# A nanobody against L-dopachrome isomerase

The target is L-dopachrome isomerase from Acrobeloides nanus: MPFVVLTTNIPDNKLPSDLNQSITQFLAGLFNKPAPDFSVIVDAGKRFTIGGTSEPAVMLVIKSIGNYNETANIKYAKEISEFVQKNVGVGNDRCVIHFFPFETSEVSRFGTTIQEYRKNKK

The starting nanobody, numbered sequentially like the target, is: QVQLQESGGGLVQAGGSLRLSCAASGRTEDIWSMGWFRQAPGTEREFVAAIYDIGGITYYADSVKGRFTISIDKAKNTVYLQMNSLKPEDTAVYYCAARVIESDRNIDTYWGQGTQVTVSS

The two are predicted to dock like this:
């Protein structure tokens, strides 16, 4: 279940109004995961610097189960950076991405961990 | 491994209805959710509908809400998409997807081959 936080110093009213939905659709396609698996926070208007400057910047923290590895993350870094440039107007030199792999025991939905649900489905 | 077989696509006039089916086979006991995606030429694949095994909870994309209904026959491991009040913008290849809990560290997505839906005006 991907959990996404996009943090930016760009004010909320200068971001696309549909940014949460467009992030969801884009990552669902990129990760091959259904859109309802995604939770997205756009944390706008923050006091945020990259490289010591306050120019427009984006940080993404993307927590996910099972799709991160060295090769896949190279593709993700390129495509997510392109998405950010197109939709937010921030270049790849000011877009930082943290890929956080999680296990099924570390994610809960519907009042259960995904691991516990699998074990109890017998 | 899970294998998915879609059926039910075709040509229909605007305002008409179609019902898609997707039969899952293989290790179906580990399925977490099933759903439908679609892709029109020159566009990104988009989410349409999903049904979660827990409680039969369903989700729909805003563009299809109220017109499309997802359901499941668990005995047959078959998910259905009832598409009513079809519009030309619903024209796409529709893909069935299954999310399978493979291990403590992995949930994989399995895809069908797709079925064409064409809505003429």
């Amino acid at each position: 279940m991907p959990f996404v936080v996009l943090t930016t110093n760009i004010p909320d009213n200068k971001l696309p109004s549909d940014l949460n939905q467009s992030i969801t659709q884009f990552l669902a396609g990129l990760f091959n995961k259904p859109a309802p698996d995604f939770s997205v926070i756009v944390d706008a208007g923050k006091r945020f610097t990259i490289g010591g400057t306050s120019e427009p910047a984006v940080m993404l923290v993307i927590k996910s189960i099972g799709n991160y590895n060295e090769t896949a993350n190279i593709k993700y870094a390129k495509e997510i950076s392109e998405f950010v440039q197109k939709n937010v107007g921030v270049g790849n030199d000011r877009c930082v991405i943290h890929f956080f792999p999680f296990e099924t025991s570390e994610v809960s939905r519907f009042g259960t961990t995904i691991q516990e649900y699998r074990k109890n489905k017998k | 491994q899970v294998q998915l077989q879609e059926s039910g696509g075709g040509l229909v006039q605007a305002g008409g209805s179609l019902r898609l089916s997707c039969a899952a086979s293989g290790r179906t006991e580990d399925i977490w959710s099933m759903g439908w995606f679609r892709q029109a030429p020159g566009t990104e694949r988009e989410f349409v509908a999903a049904i979660y095994d827990i409680g039969g909870i369903t989700y729909y994309a805003d563009s299809v809400k109220g017109r499309f209904t997802i359901s499941i026959d668990k005995a047959k491991n078959t998910v259905y998409l009832q598409m009513n009040s079809l519009k030309p913008e619903d024209t796409a290849v529709y893909y069935c997807a299954a999310r399978v809990i493979e291990s403590d560290r992995n949930i994989d997505t399995y895809w069908g081959q797709g079925t064409q839906v064409t809505v003429s005006s």

None of these binders has been made or assayed; all structures and binding effects are predictions.

1. The first round applies I31L+D53S+I101S to the starting design, the initial parent. Binder I31 has no steady contact, D53 hydrogen-bonds to and lies against target Y117 and pairs with K121, and binder I101 packs against target I114, Y117 and R118, with a backbone hydrogen bond to R118. The variant is predicted to bind far more weakly, and the parent stays. No reliable complex emerges, but a small, polar serine plausibly cannot cover the surface that isoleucine 101 buries.

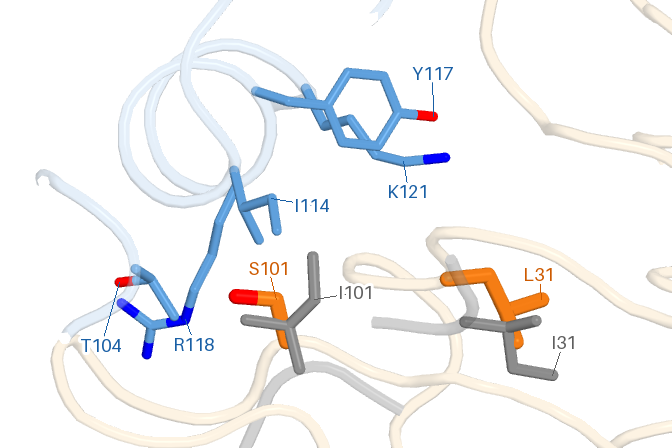
Binder mutations I101S and I31L near target I114, Y117 and R118, with old side chains in gray, new ones in orange and target residues in blue. In every panel, a dashed line is a polar contact in that particular model; the text follows the consensus of the predictions, so the two can differ.

2. In D30E+E102R, both altered residues engage target R118: D30 in CDR1 through a salt bridge, E102 in CDR3 through a backbone hydrogen bond. The modelled interaction gets much weaker, and the mutations are dropped. The binder's placement is uncertain. An added arginine could be repelled by target R118, and the longer glutamate might misalign the salt bridge.

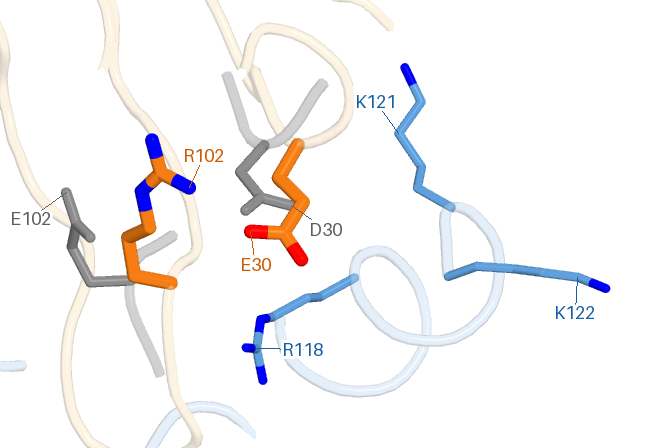
Binder mutations D30E and E102R beside target R118, K121 and K122.

3. Next comes I54M+S103A+R105F. Binder I54 in CDR2 rests on target F110 and Y117, binder S103 grazes target T104 and R118, and binder R105 lies against target E103 and forms a salt bridge with it. This combination comes out far behind in the prediction and is set aside. Without a dependable structure, a lost charge pair cannot be distinguished from a poorer fit of flexible methionine against the aromatic rings.

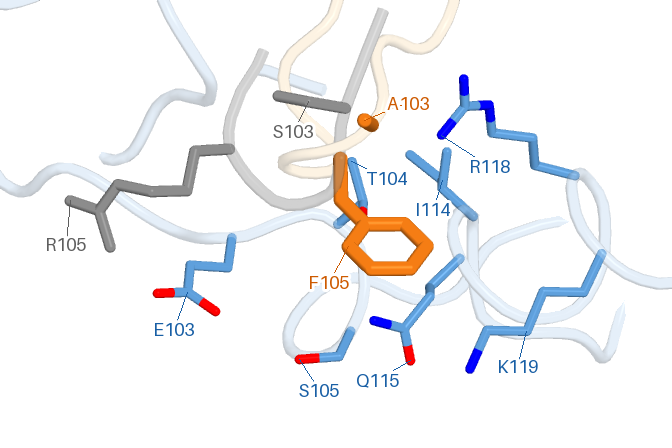
Binder mutations R105F and S103A, overlaid on the parent's pose, near target E103, T104 and R118.

4. Y59R+R105L replaces CDR2's Y59, which packs against target P36 and hydrogen-bonds to R109, along with the binder arginine paired with target E103. Predicted binding is far weaker, so the parent remains. The model settles on no clear arrangement. Arginine at 59 would trade a ring suited to proline packing for a positive charge near target R109, a possible cause.

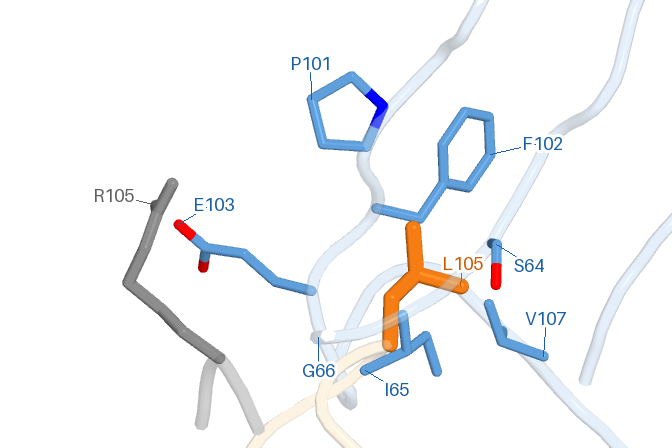
Binder mutation R105L, overlaid on the parent's pose, near target I65, G66 and E103.

5. This round tests D53Y+R99E+S103N. Binder D53 engages target Y117 and K121, and binder S103 only brushes target T104 and R118. Binder R99 in CDR3 rests on target P34, between the like charge of K33 and a salt bridge to D37. The variant is predicted to bind far more tightly and becomes the parent. Binder Y53 merely skims target Y117, binder N103 stays peripheral, and binder E99 keeps the packing on target P34 but now sits near the like charge of D37. Relief of repulsion from target K33 may help, yet salt bridges are lost at both 53 and 99, and the contacts do not explain so large a gain.

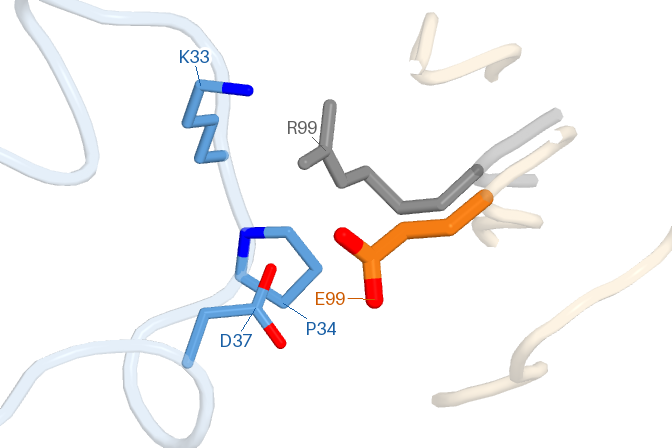
Binder mutation R99E among target K33, P34 and D37.

6. Y59R+D104H again alters the tyrosine that touches target P36 and R109. Binder D104 in CDR3 makes backbone hydrogen bonds with target T104 and also hydrogen-bonds to Q115. The modelled interaction becomes much weaker, and neither mutation is kept. No trustworthy pose is available. Histidine may fit this polar site poorly, but Y59R, shared with round 4, is equally suspect.

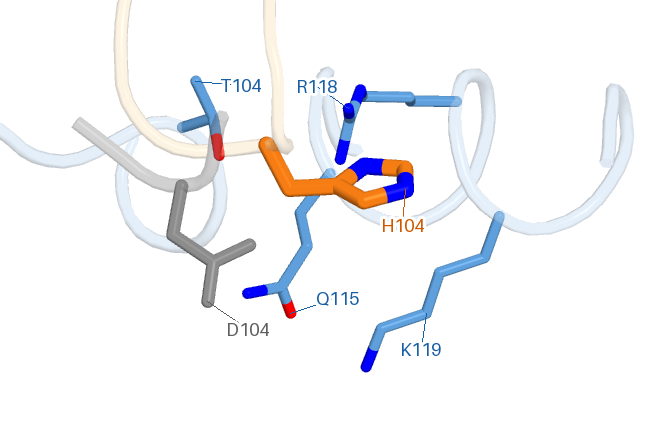
Binder mutation D104H, overlaid on the parent's pose, near target T104, Q115 and R118.

7. W32Y+I101Y changes two hydrophobic residues. W32 in CDR1 spans target M1, F110, I114 and Y117, while binder I101 lies on target I114, Y117 and R118. In the prediction the pair falls far behind the parent, which is retained. Binder Y32 reaches only target I114 and Y117, and binder Y101 moves to target T104 and R118. The backbone hydrogen bonds from binder 101 and E102 to target R118 disappear. A smaller ring at 32 and a bulkier residue at 101 probably leave the nonpolar patch less well covered.

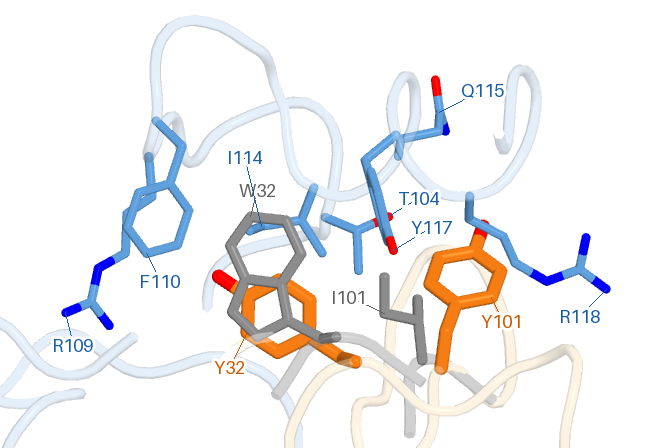
Binder mutations W32Y and I101Y against target F110, I114, Y117 and R118.

8. G56D+I57P alters neighbours in CDR2, where G56 makes no lasting contact and I57 packs against target F110. The variant comes out ahead in the prediction, and both mutations pass into the new parent. Binder D56 remains clear of the target, and P57 still lies on target F110. With contacts unchanged the cause is unclear, although replacing glycine and adding proline could stiffen the loop in a useful shape.

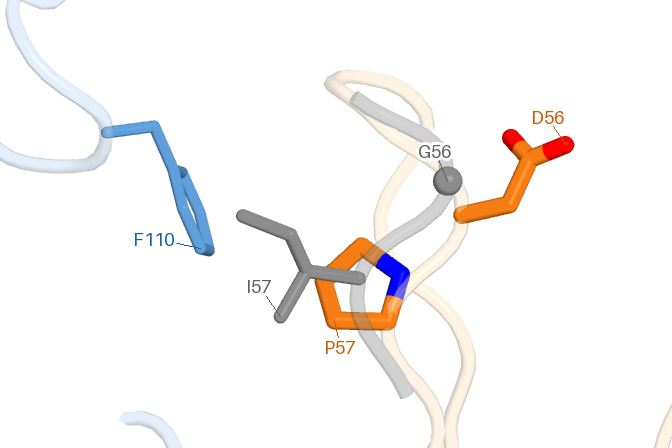
Binder mutations I57P and G56D beside target F110.

9. In I54T+E99H+N103D, binder I54 starts on target F110 and Y117, binder E99 on target P34 near D37, and binder N103 in faint contact with target T104 and R118. The modelled interaction weakens sharply, leaving the parent in place. The complex is too uncertain to inspect. Threonine offers the aromatic rings less nonpolar surface, though the charge changes at 99 and 103 may matter as much.

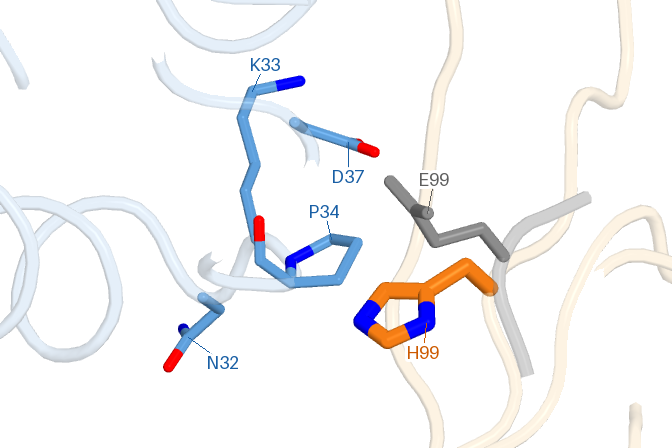
Binder mutation E99H near target K33, P34 and D37.

10. A50I+P57R+R105F follows. A50 in CDR2 scarcely reaches target P34 and P36, and binder P57 rests on target F110. Binder R105 packs and pairs with target E103 and has a backbone hydrogen bond to G66. The variant is predicted to bind more tightly and takes over as parent. Binder I50 now packs against both prolines, R57 keeps the contact with target F110, and binder F105 lies on target E103 without the polar bonds. Framework W111 gains a hydrogen bond to target N32. Binder F47 loses its packing on target P34, and binder Y52 and Y59 lose hydrogen bonds to the target's D37 backbone and R109, respectively. Better filling beside the prolines is a plausible but unisolated cause. R105F also appeared in round 3, so a mutation can belong to both losing and winning combinations.

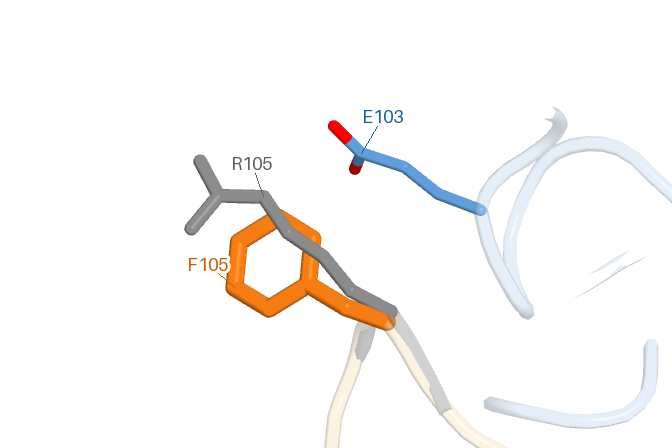
Binder mutation R105F beside target E103.

11. Y52H+D104P+N106R involves Y52 in CDR2, which packs against target P36 and F110 and hydrogen-bonds to the P36 backbone, D37 and R109. Binder D104 bonds to target T104 and Q115, whereas binder N106 only skirts target I65, G66 and T104. Binding is predicted to be far weaker, and the variant is discarded. No convincing pose is found. Histidine lacks tyrosine's reach, and proline has neither a backbone NH nor a polar side chain, so both hydrogen-bond networks may suffer.

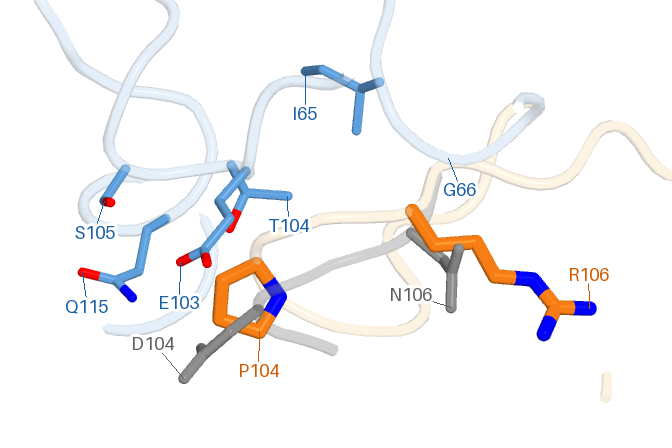
Binder mutations D104P and N106R, overlaid on the parent's pose, near target I65, T104 and Q115.

12. D30N+I107V makes two conservative changes. Binder D30 lies against target R118 in a salt bridge, and I107 in CDR3 packs against target I65. The variant comes out far behind in the prediction, and the parent stands. Its binding geometry is unresolved. Asparagine removes the charge and valine shortens the hydrophobic reach, either of which could be costly.

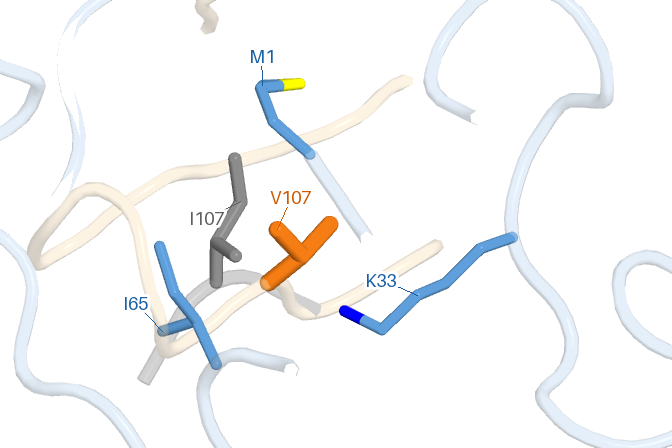
Binder mutation I107V, overlaid on the parent's pose, near target M1, K33 and I65.

13. With I54F+N103L+I107M, the residues replaced are binder I54 on target F110 and Y117, binder N103 at the fringe of target T104 and R118, and binder I107 on target I65. The modelled interaction gets far weaker, so none is carried forward. Binder F54 adds target T112 to its contacts, binder L103 just grazes target R118, and binder M107 leaves target I65 for I114. Binder E29 and I31 gain backbone hydrogen bonds to target K121 and Y117, and binder Y52 gains packing on target R109. However, binder D104 loses its bonds to target T104 and Q115. The binder appears to shift, and the new contacts probably fail to repay the loss of that CDR3 anchor.

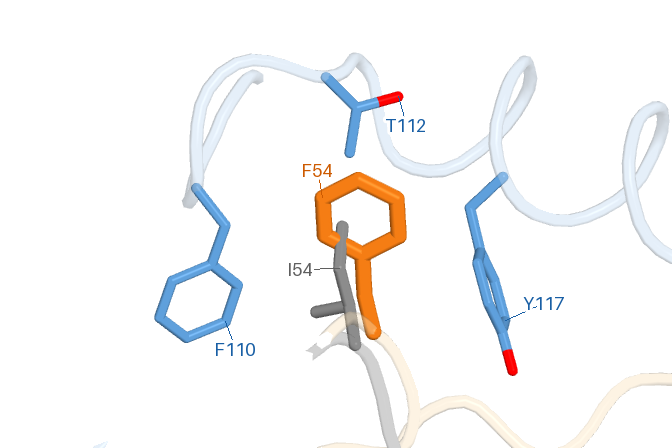
Binder mutation I54F against target F110, T112 and Y117.

14. E99N+E102I+F105H lies wholly in CDR3. Binder E99 touches target P34, binder E102 has a backbone hydrogen bond to target R118, and binder F105 rests on target E103. The design is predicted to bind much more weakly and is not kept. No credible complex is obtained. Removing both glutamates may make the loop less suited to a surface bearing target K33 and R118.

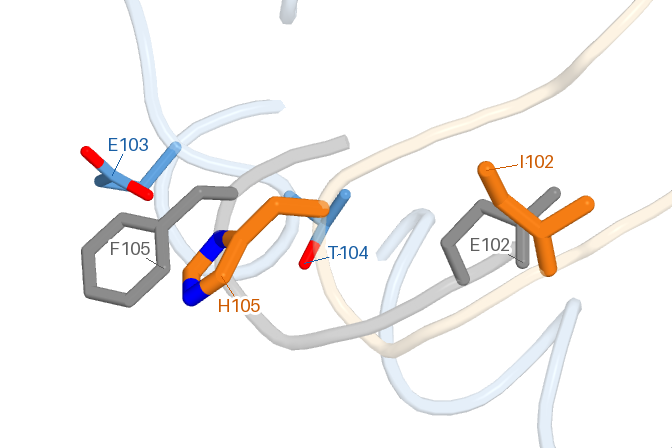
Binder mutations F105H and E102I near target E103 and T104.

15. I50H+Y52T+I54Y reworks CDR2. Binder I50 covers target P34 and P36, Y52 packs and hydrogen-bonds across target P36, D37, R109 and F110, and binder I54 meets target F110 and Y117. The prediction puts it far behind, and the parent is unchanged. The model cannot place it with confidence. Threonine is probably too short to replace tyrosine's network, and the rings at 50 and 54 may fit poorly where branched aliphatic chains sat.

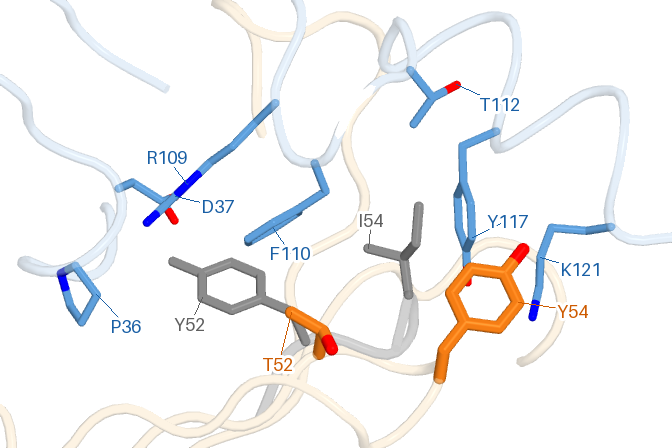
Binder mutations I54Y and Y52T, overlaid on the parent's pose, near target P36, D37, R109, F110 and Y117.

16. R57A+E99R+F105R shortens the binder side chain on target F110 and restores the original arginines in place of the residues touching target P34 and E103. The modelled interaction gets much weaker, and the parent is kept. Binder A57 still meets target F110. The salt bridges from binder 99 and 105 to target D37 and E103 return, as does the like-charge approach to target K33. Binder I31, Y59 and I107 gain contacts with target Y117, R109 and I114, respectively, while binder W111 loses its hydrogen bond to target N32. Repulsion from K33 would fit round 5, but it is not isolated here either. More salt bridges do not ensure tighter predicted binding.

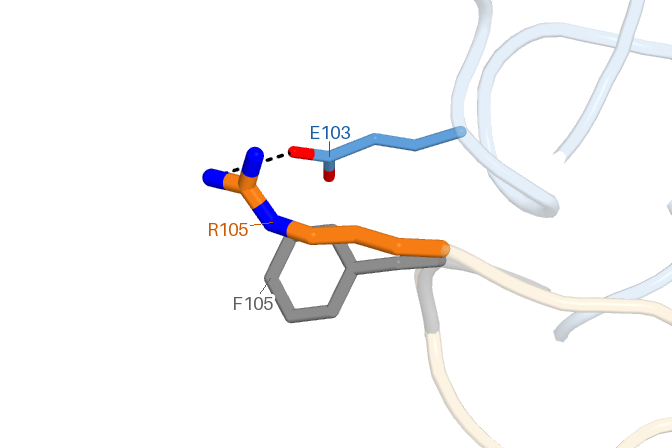
Binder mutation F105R beside target E103.

The best design overall comes from round 10. It carries A50I+D53Y+G56D+I57R+R99E+S103N+R105F, has a confidently modelled interface, and is predicted to bind far more tightly than the starting nanobody.

Its sequence is: QVQLQESGGGLVQAGGSLRLSCAASGRTEDIWSMGWFRQAPGTEREFVAIIYYIGDRTYYADSVKGRFTISIDKAKNTVYLQMNSLKPEDTAVYYCAAEVIENDFNIDTYWGQGTQVTVSS

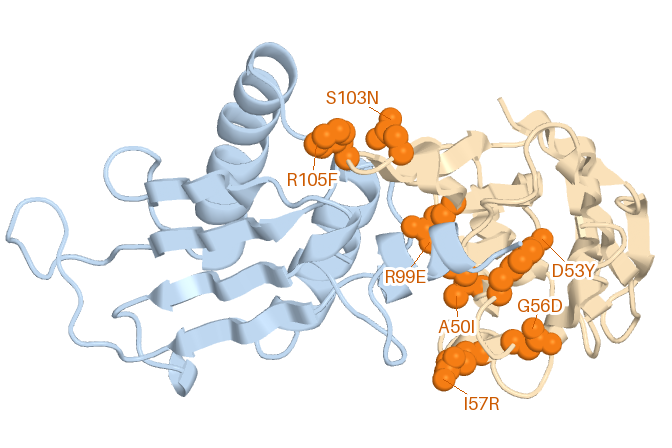
The whole final complex, with the target in pale blue, the binder in pale orange and side chains that differ from the start as orange spheres.

The predictions favor a binder that covers two nonpolar areas, although every mutation was tested in combination, so individual preferences remain inferences. The patch formed by target F110, I114 and Y117 suits a large tryptophan at binder 32 and branched isoleucines at 54 and 101. Target P34 and P36 take isoleucine at binder 50, supported by aromatic F37, F47 and Y59. Binder Y52 links the two areas with its ring and hydrogen bonds, and binder I107 covers target I65. Binder position 57 looks more tolerant, since isoleucine, proline, arginine and alanine all reach target F110.

Among polar contacts, the predictions favor aspartate at binder 30 and the backbone bonds of 101 and 102 toward target R118, aspartate at binder 104 toward target T104 and Q115, and binder T109 and W111 toward target N32. Glutamate at binder 99 and phenylalanine at 105 belong to the best combination, despite giving up salt bridges. The changes to avoid are those that shrink or enlarge the fitted isoleucines, reduce W32 or Y52, disturb the binder's D104 anchor, or bring arginine close to target K33, R109 or R118.